The site considered here, on a MaoC like domain-containing protein from Maricaulis, poses a problem of mixed chemistry. It consists mostly of β-strands, on which methionine and isoleucine lie among arginines and acidic residues. A binder must cover the nonpolar surface without leaving the neighbouring charges deprived of both water and partners.

The target sequence is: MNRTASLERSFSQADFDAFAHVSGDNNPIHVDPEFAARTRFGQTVAHGALLCAVLRGLVEELVPGGRQIRQATQYSAPSPVDQRLRFDAEMVAENGSVARIRLQVMRLSDMVITCSGETEVEA

The starting nanobody is: EVQLVESGGGLVQAGESLRLSCAASGSTVSIQNMGWYRQPPGKQREGVAAIFSNGDTVYAESVKGRFAISKANAKNTVYLQMNSLRPEDTAVYYCKVLRGYRDYWGQGTQVTVSS

The two are predicted to dock like this:
Amino acid sequence: MNRTASLERSFSQADFDAFAHVSGDNNPIHVDPEFAARTRFGQTVAHGALLCAVLRGLVEELVPGGRQIRQATQYSAPSPVDQRLRFDAEMVAENGSVARIRLQVMRLSDMVITCSGETEVEA
Amino acid sequence: EVQLVESGGGLVQAGESLRLSCAASGSTVSIQNMGWYRQPPGKQREGVAAIFSNGDTVYAESVKGRFAISKANAKNTVYLQMNSLRPEDTAVYYCKVLRGYRDYWGQGTQVTVSS
């Protein structure tokens, strides 16, 4: 069985606002609920970078101190405010000092994958 | 290449149970995240249940307490036990390997629940 790390959480609007502040990405789809309500999303949604930040924490659990060689991610659906999300990182291969890790985020209300990808990390 | 074959669908009355099976080949279910999805008539495909490689399970709110997903690793098979079926559970049910950006689906099995 492969080594895995996972966690479940939601993000509040305050979480999105804080991330917007520190990242400088103030696109209203992330921080303005009235704007978001008028879009097809209906709610504010997480920055892709915020999802990646949580996934990086799981990668650190699997390969402490590891150096990222590459990462590829796709954002296939929105991760709205206040919805429970499941984050997964799974080590799928080890070749010498390099680990290949599968990444996934799932919206738990309807089991839609919102982010998927892979990273390679050198220990 | 992964192949998935769903079976166990059929016509039942409300309140009855069915067990769906998903036999996998080309991949080992013990190391994969697996899911069941359904497409009700005239509607978009929606998630039903998932079982992760570590054994964790998640369920759509509409089926919690009624449906149970499991694996039989020796048979390389994933199951969906569906209890207390309702007419709204009528759909084609699909099994899926939940991989990064490449997903493998089965062909589907019809479940029809009459009132």

Every structure and binding effect described here is predicted by computation rather than measured. Numbering is sequential along each chain and follows no antibody scheme. Residues belong to the binder unless assigned to the target, and each variant is built on the template, the best design so far.

Initially, CDR2 packs A50, F52 and V58 against a target patch of R86, D88, M106, L108 and M111, while D56 forms a salt bridge with target R86. Framework Y37 and G47 hydrogen-bond to the target backbone at M111 and D110, respectively, and Y101 in CDR3 rests on target G117.

## Variant 1: L98→Q

L98 in CDR3 only grazes target R102 and Q104. With glutamine there, predicted binding is essentially unchanged, and the template stands. The amide hydrogen-bonds to target Q104, perhaps just repaying the cost of shedding water.

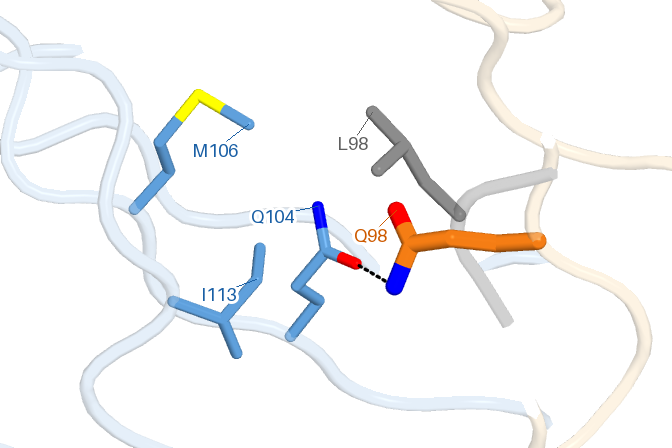
L98→Q beside target Q104, M106 and I113, with the old side chain gray, the new one orange and target residues blue. Only one of the repeated predictions is pictured each time, with dashes for its possible hydrogen bonds; the text goes by what most predictions agree on, which may be fewer bonds.

## Variant 2: N33→Y and Y101→V

N33 in CDR1 brushes target R102 and Q104, while Y101 lies on target G117. The variant is a poorer predicted binder and is set aside. It has no reliable pose, so crowding by the new tyrosine is only a conjecture.

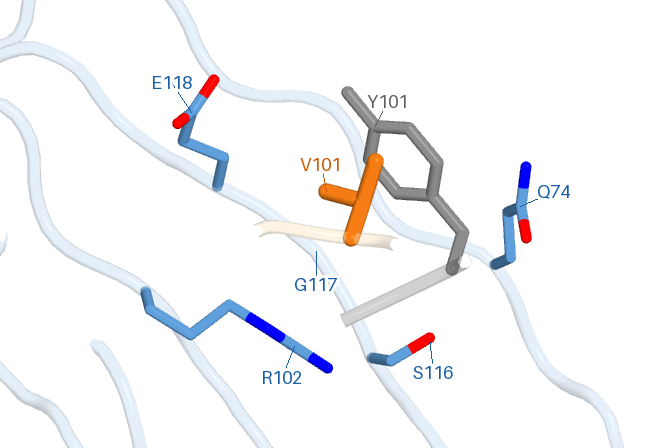
Y101→V near target Q74, R102 and S116 to E118.

## Variant 3: Y101→V

Here only the tyrosine on target G117 is replaced. Predicted binding is about the same, and the template keeps tyrosine. Valine still reaches target G117, suggesting that the ring adds little at this stage and that the preceding loss involves N33→Y.

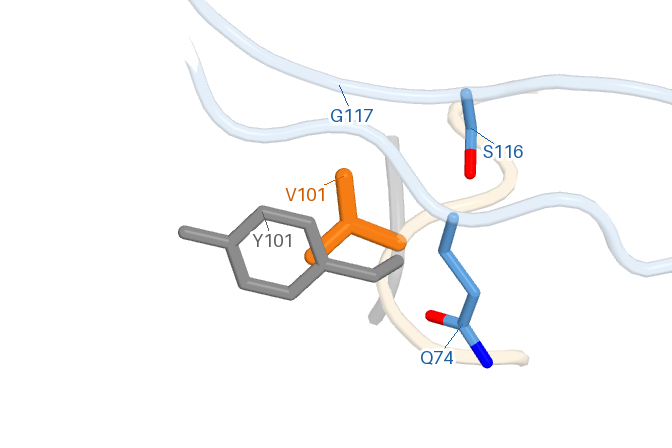
Y101→V beside target Q74, S116 and G117.

## Variant 4: I31→L

I31 in CDR1, which has no lasting target contact, becomes its isomer. The variant is predicted to bind about as tightly and is not adopted. Leucine skims target N2, E90 and R102, and L98 meets target I113, apparently too little to matter.

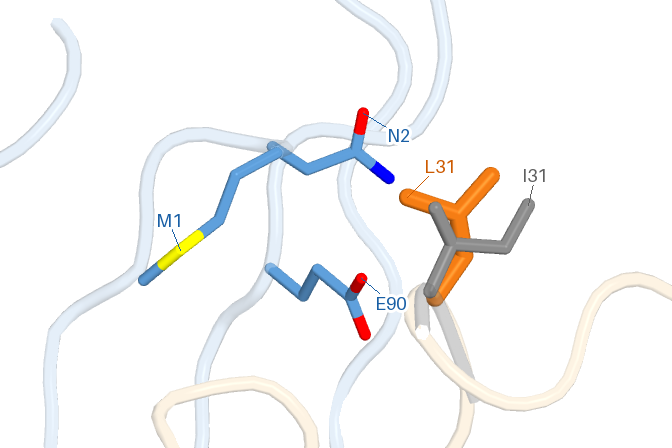
I31→L near target M1, N2 and E90.

## Variant 5: S30→T and F52→V

S30 in CDR1 has no steady partner, whereas F52 covers target R86, D88 and M106. The variant is predicted to bind more weakly and is dropped. Its pose is uncertain. Losing the broad aromatic face is a plausible cause, though threonine may contribute.

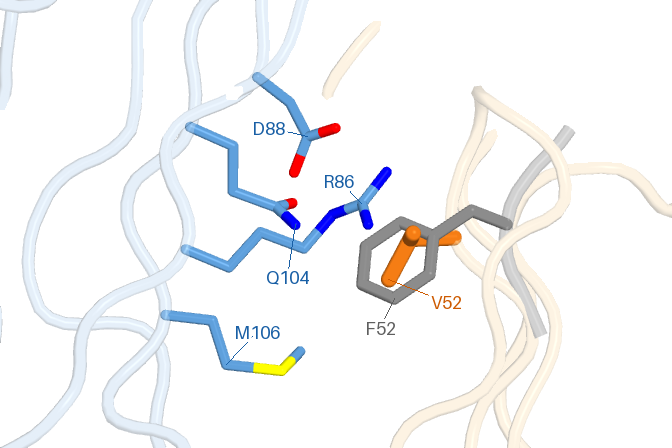
F52→V laid onto the template's pose, with target R86, D88, Q104 and M106.

## Variant 6: Q32→N and G100→S

Q32 in CDR1 and G100 in CDR3 both lightly touch target R102, and G100 also grazes target G117. The result is a better predicted binder and becomes the template. Neither new residue holds a steady contact, but N33 now hydrogen-bonds to target E90, L98 meets target M106, and R99 meets target D88. One or both substitutions may therefore act by repositioning the loops.

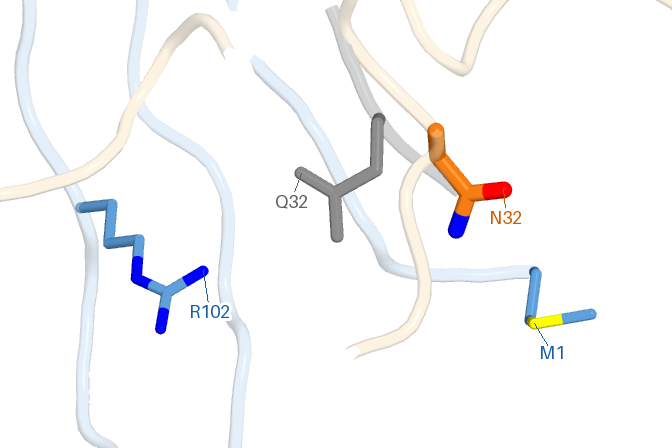
Q32→N near target M1 and R102.

## Variant 7: N33→L

Leucine replaces the asparagine bonded to target E90. Predicted binding is far weaker, so N33 stays. No dependable pose emerges. Leucine's side chain cannot donate a hydrogen bond, and this template's loop arrangement may rely on that link.

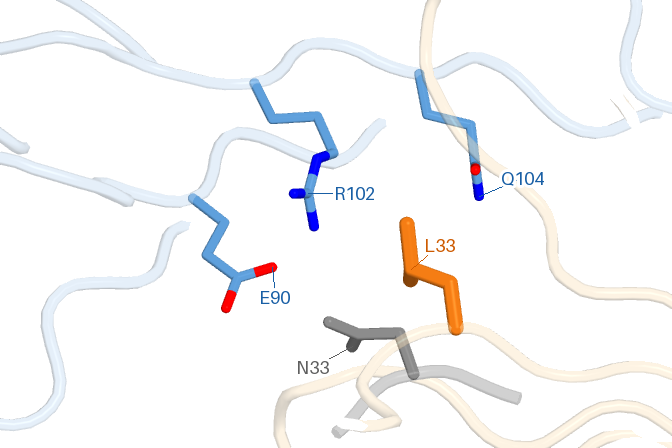
N33→L beside target E90, R102 and Q104.

## Variant 8: N54→T, L98→V and Y101→R

N54 in CDR2 brushes target T4 and R86, L98 sits against target M106, and Y101 covers target A72 and G117. This combination is a far poorer predicted binder and is discarded. Without a reliable pose the cause is unresolved, although a charge over those small nonpolar target residues could be costly.

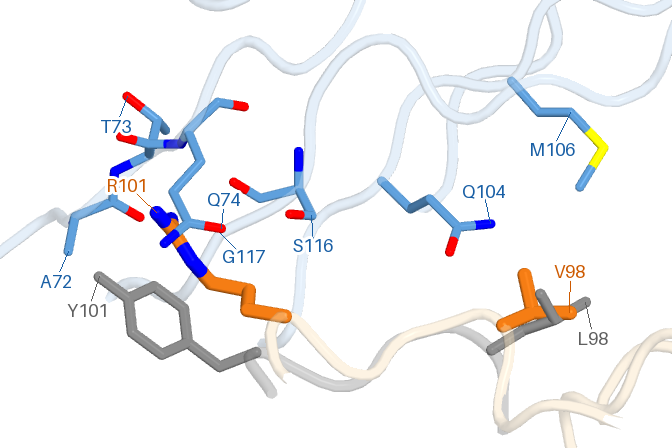
Y101→R and L98→V laid onto the template's pose, near target A72, Q104, M106 and G117.

## Variant 9: Y101→F

This substitution removes the hydroxyl from the ring on target A72 and G117. The variant is predicted to bind more tightly and is carried forward. Phenylalanine keeps those contacts and adds target T73, Q74 and S116. With no hydroxyl to satisfy, the ring probably settles closer to the strands, where glycine leaves room.

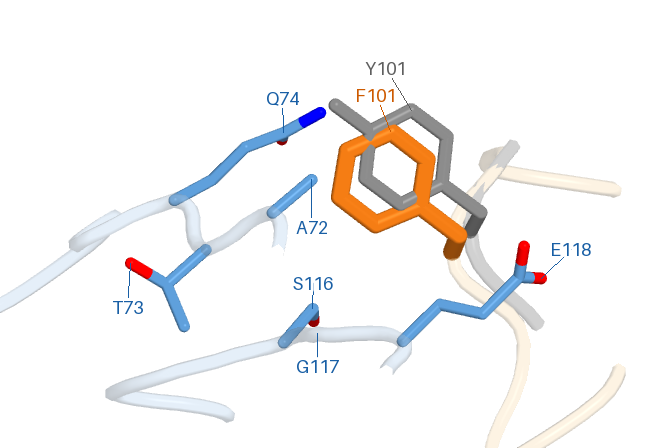
Y101→F against target A72 to Q74 and S116 to E118.

## Variant 10: M34→L

M34 in CDR1 makes no sustained contact with the target. Leucine gives a better predicted binder and joins the template. It makes none either, so contacts do not explain the gain. This position usually faces the nanobody core and might influence the loop from within.

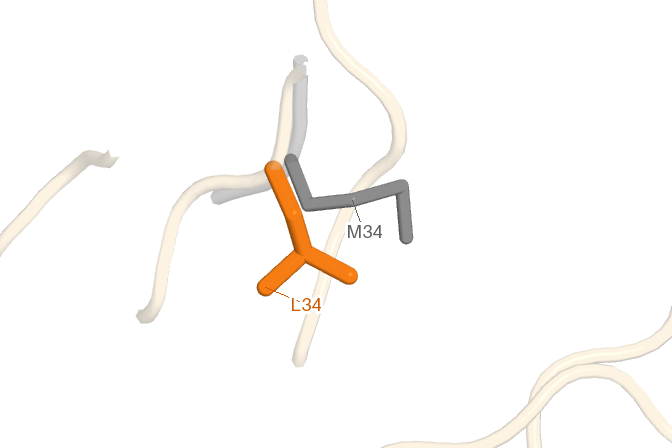
M34→L, with no target residue close enough to draw.

## Variant 11: L98→D and R99→T

L98 lies against target M106. R99 forms salt bridges with target D88 and E90 and a backbone hydrogen bond with target Q104, but sits near the like charge of target R86. The variant is predicted to bind more tightly, and both substitutions are kept.

D98 now contacts target I113, and T99 merely grazes target S116. CDR1 engages target R102 through backbone hydrogen bonds at S30 and I31 and packing at N32. Meanwhile N33 loses its bond to target E90, G47 its bond to target D110, and F101 its packing against target S116. The interface seems to rearrange, with the new contacts and relief of repulsion perhaps outweighing the salt bridges.

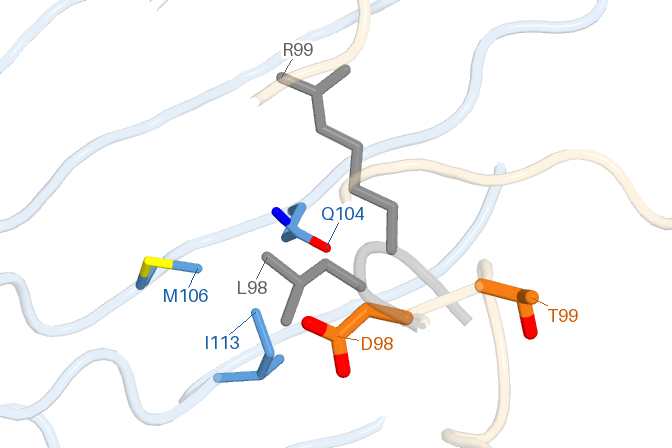
R99→T and L98→D near target Q104, M106 and I113, with the old binder laid onto the new pose.

## Variant 12: D56→N and S100→D

D56 pairs with target R86. S100 now makes backbone hydrogen bonds with target S116 and G117 and also bonds to target E118. Predicted binding is much weaker, and the template stands. The pose is uncertain, but either a lost salt bridge or a carboxylate beside target E118 could be responsible.

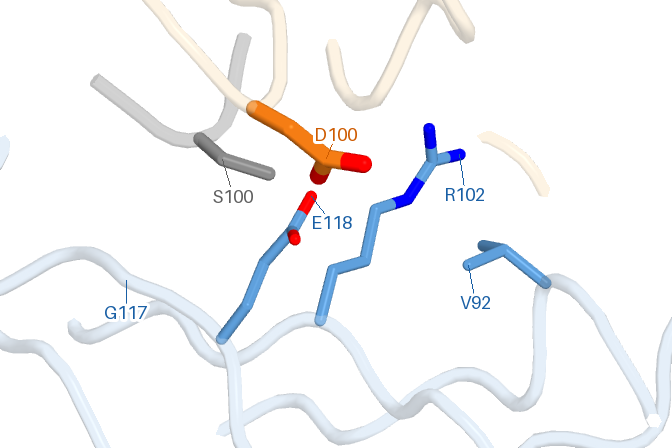
S100→D laid onto the template's pose, with target V92, R102, G117 and E118.

## Variant 13: F52→V

The ring on target R86 and M106 is now replaced on its own. This gives a far poorer predicted binder, so F52 remains. Valine scarcely reaches target R86, D88 and M106, and CDR1 loses hydrogen bonds to target R102 and Q104. New contacts from S53 to target R102 and N54 to target T4 do not compensate. The ring probably helps seat the whole binder.

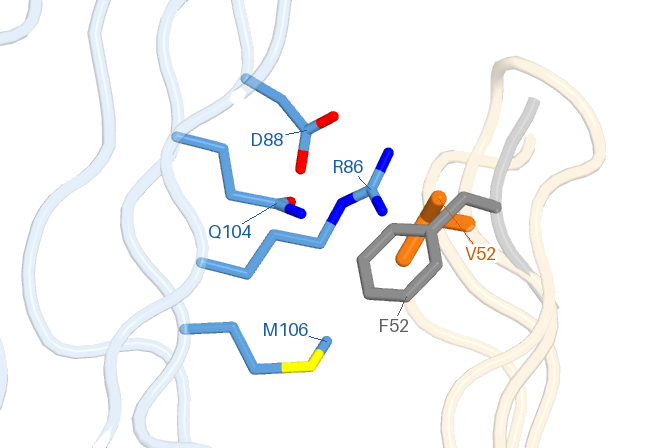
F52→V beside target R86, D88, Q104 and M106.

## Variant 14: S100→R

Arginine replaces the serine bonded along target S116 to E118. The variant is predicted to bind far more weakly and is rejected. It forms a salt bridge with target E118 but approaches the target's own R100, and the serine's backbone bonds disappear, along with CDR1 bonds to target R102 and Q104. Close approach to the strand seems to matter more than charge pairing.

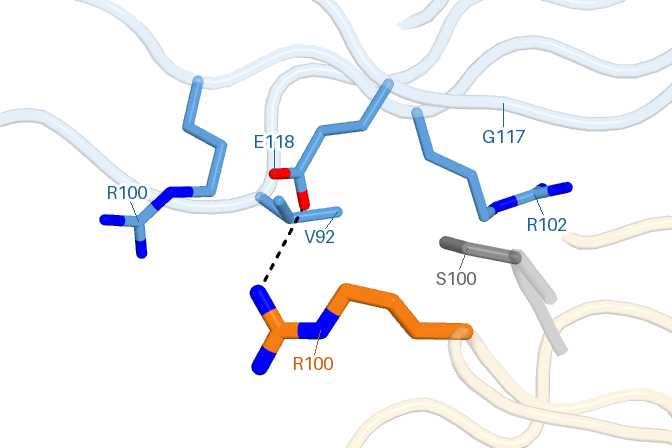
Binder S100→R among target V92, R100, R102, G117 and E118.

## Variant 15: F52→L and S100→D

F52 rests on target R86 and M106, and S100 holds target S116 to E118. The variant, a much poorer predicted binder, is not kept. Leucine retains the ring's partners, whereas aspartate leaves the strand and only brushes target R102. CDR1 again loses hydrogen bonds. This points toward S100→D, although neither substitution is isolated.

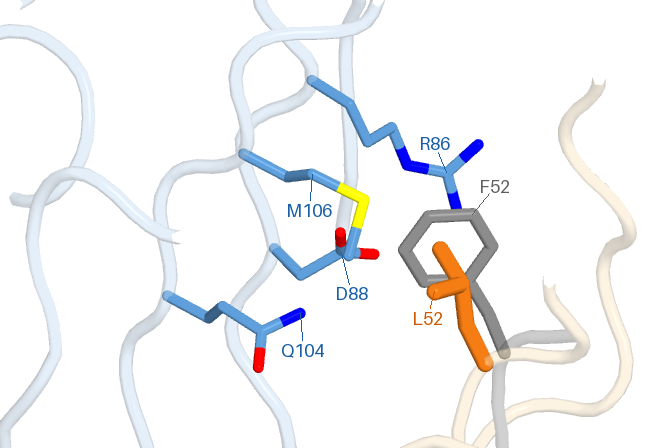
F52→L beside target R86, D88, Q104 and M106.

## Variant 16: I31→W and V58→W

I31 makes a backbone hydrogen bond with target R102, and V58 lies against target L108 and M111. Predicted binding falls sharply, leaving the template unchanged. Both tryptophans keep those contacts, with W31 adding target V92 and W58 bonding to the backbone of target L108. However, S30 and N32 lose contacts with target R102 and Q104, so the added bulk may displace CDR1.

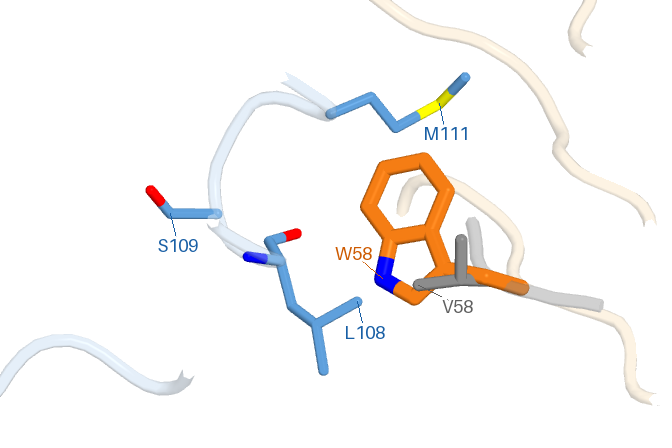
V58→W beside target L108, S109 and M111.

## Variant 17: I31→R, N33→L and L34→V

I31 has its backbone bond with target R102, N33 now bonds to target Q104, and L34 has no steady target partner. Together the substitutions yield a better predicted binder, which becomes the template.

R31 preserves the backbone bond, L33 packs against target M106 and I113, and V34 stays out of contact. F52 regains target D88 and D98 adds a backbone bond with target Q104, while S30 and N32 give up earlier contacts. N33→L alone was strongly unfavourable in variant 7. It may fit now because the bond to target E90 is already gone and nonpolar partners are within reach, or because its neighbours also change.

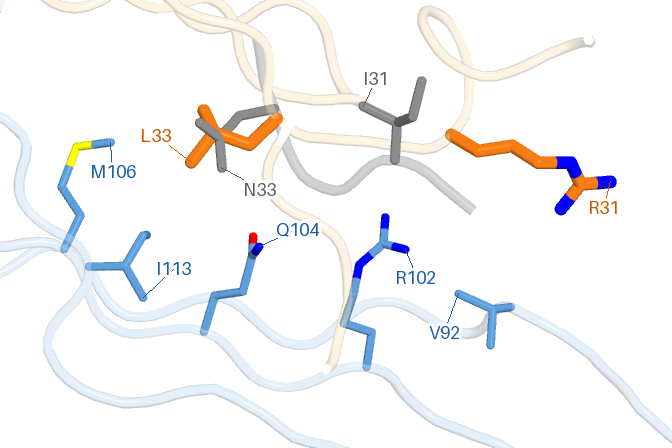
N33→L and I31→R near target V92, R102, Q104, M106 and I113.

## Variant 18: S100→E

S100 remains bonded along target S116 to E118 and also touches target R102. With glutamate, the design is predicted to bind far more weakly, and serine is retained. E100 pairs with target R100 but lies near the like charge of target E118. Backbone bonds vanish at binder positions 98, 100 and 101, and F101 leaves target A72, suggesting that a long, charged side chain lifts CDR3 away.

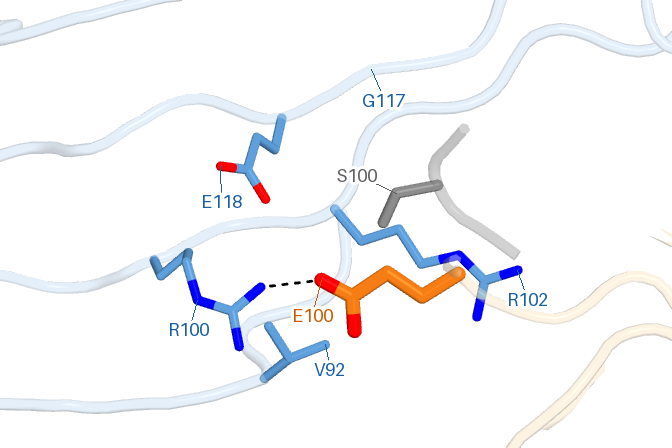
Binder S100→E among target V92, R100, R102, G117 and E118.

## Variant 19: D98→W and F101→V

D98 contacts target I113 and has a backbone bond with target Q104. F101 covers target A72, G117 and E118 and has a backbone bond with target Q74. The variant is a far poorer predicted binder and is discarded. W98 keeps only target I113, V101 has no stable contact, and S100 loses its hydrogen bonds. Since valine was tolerated in variant 3, either the rearranged loop has come to need the ring or tryptophan disturbs it.

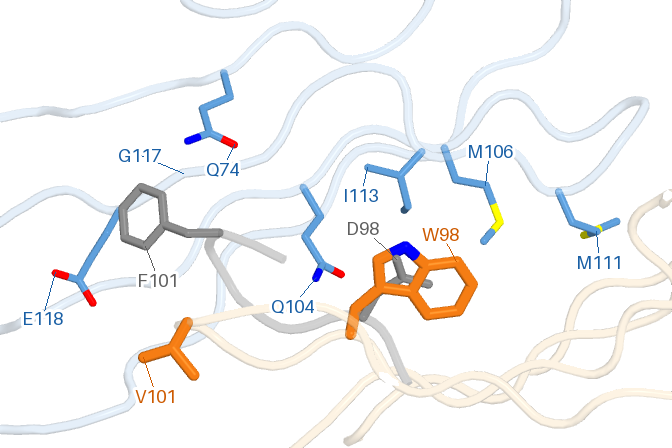
D98→W and F101→V near target Q74, Q104, I113, G117 and E118.

## The resulting design

The best design is variant 17, a far better predicted binder than the start, with a confidently modelled interface. It carries I31→R, Q32→N, N33→L, M34→V, L98→D, R99→T, G100→S and Y101→F.

Its sequence is: EVQLVESGGGLVQAGESLRLSCAASGSTVSRNLVGWYRQPPGKQREGVAAIFSNGDTVYAESVKGRFAISKANAKNTVYLQMNSLRPEDTAVYYCKVDTSFRDYWGQGTQVTVSS

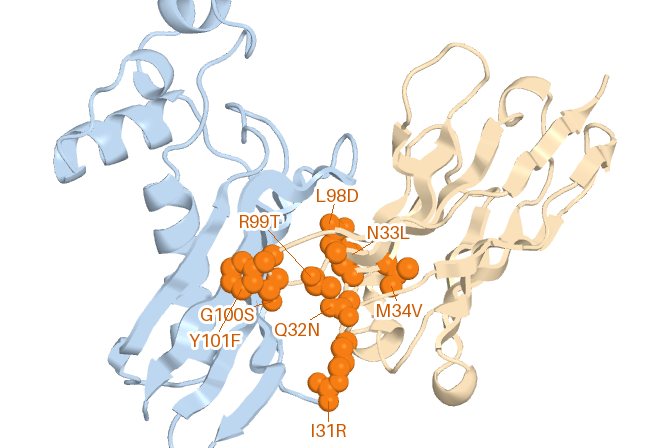
The final complex, with the target pale blue, the binder pale orange and side chains that differ from the start as orange spheres.

The predictions favor nonpolar packing bordered by hydrogen bonds. In CDR2, they favor an aromatic ring at 52 over target R86, D88 and M106, accompanied by acidic D56 at target R86 and compact V58, which joins framework Y37 on target M111. In the final loop arrangement, leucine at 33 covers target M106 and I113. Around this patch, R31 and N32 bond to target R102, S53 to target E90, and D98 to target Q104. In CDR3, the predictions favor small, neutral serine at 100 against target S116 to E118, and phenylalanine at 101 over target A72 and G117.

They argue most clearly against shrinking 52 to valine and against a charged residue at 100, even one that gains a salt bridge. Tryptophans at 31, 58 and 98, and removal of the charge at 56, also appear unfavourable, though only in combinations that leave their individual effects unresolved.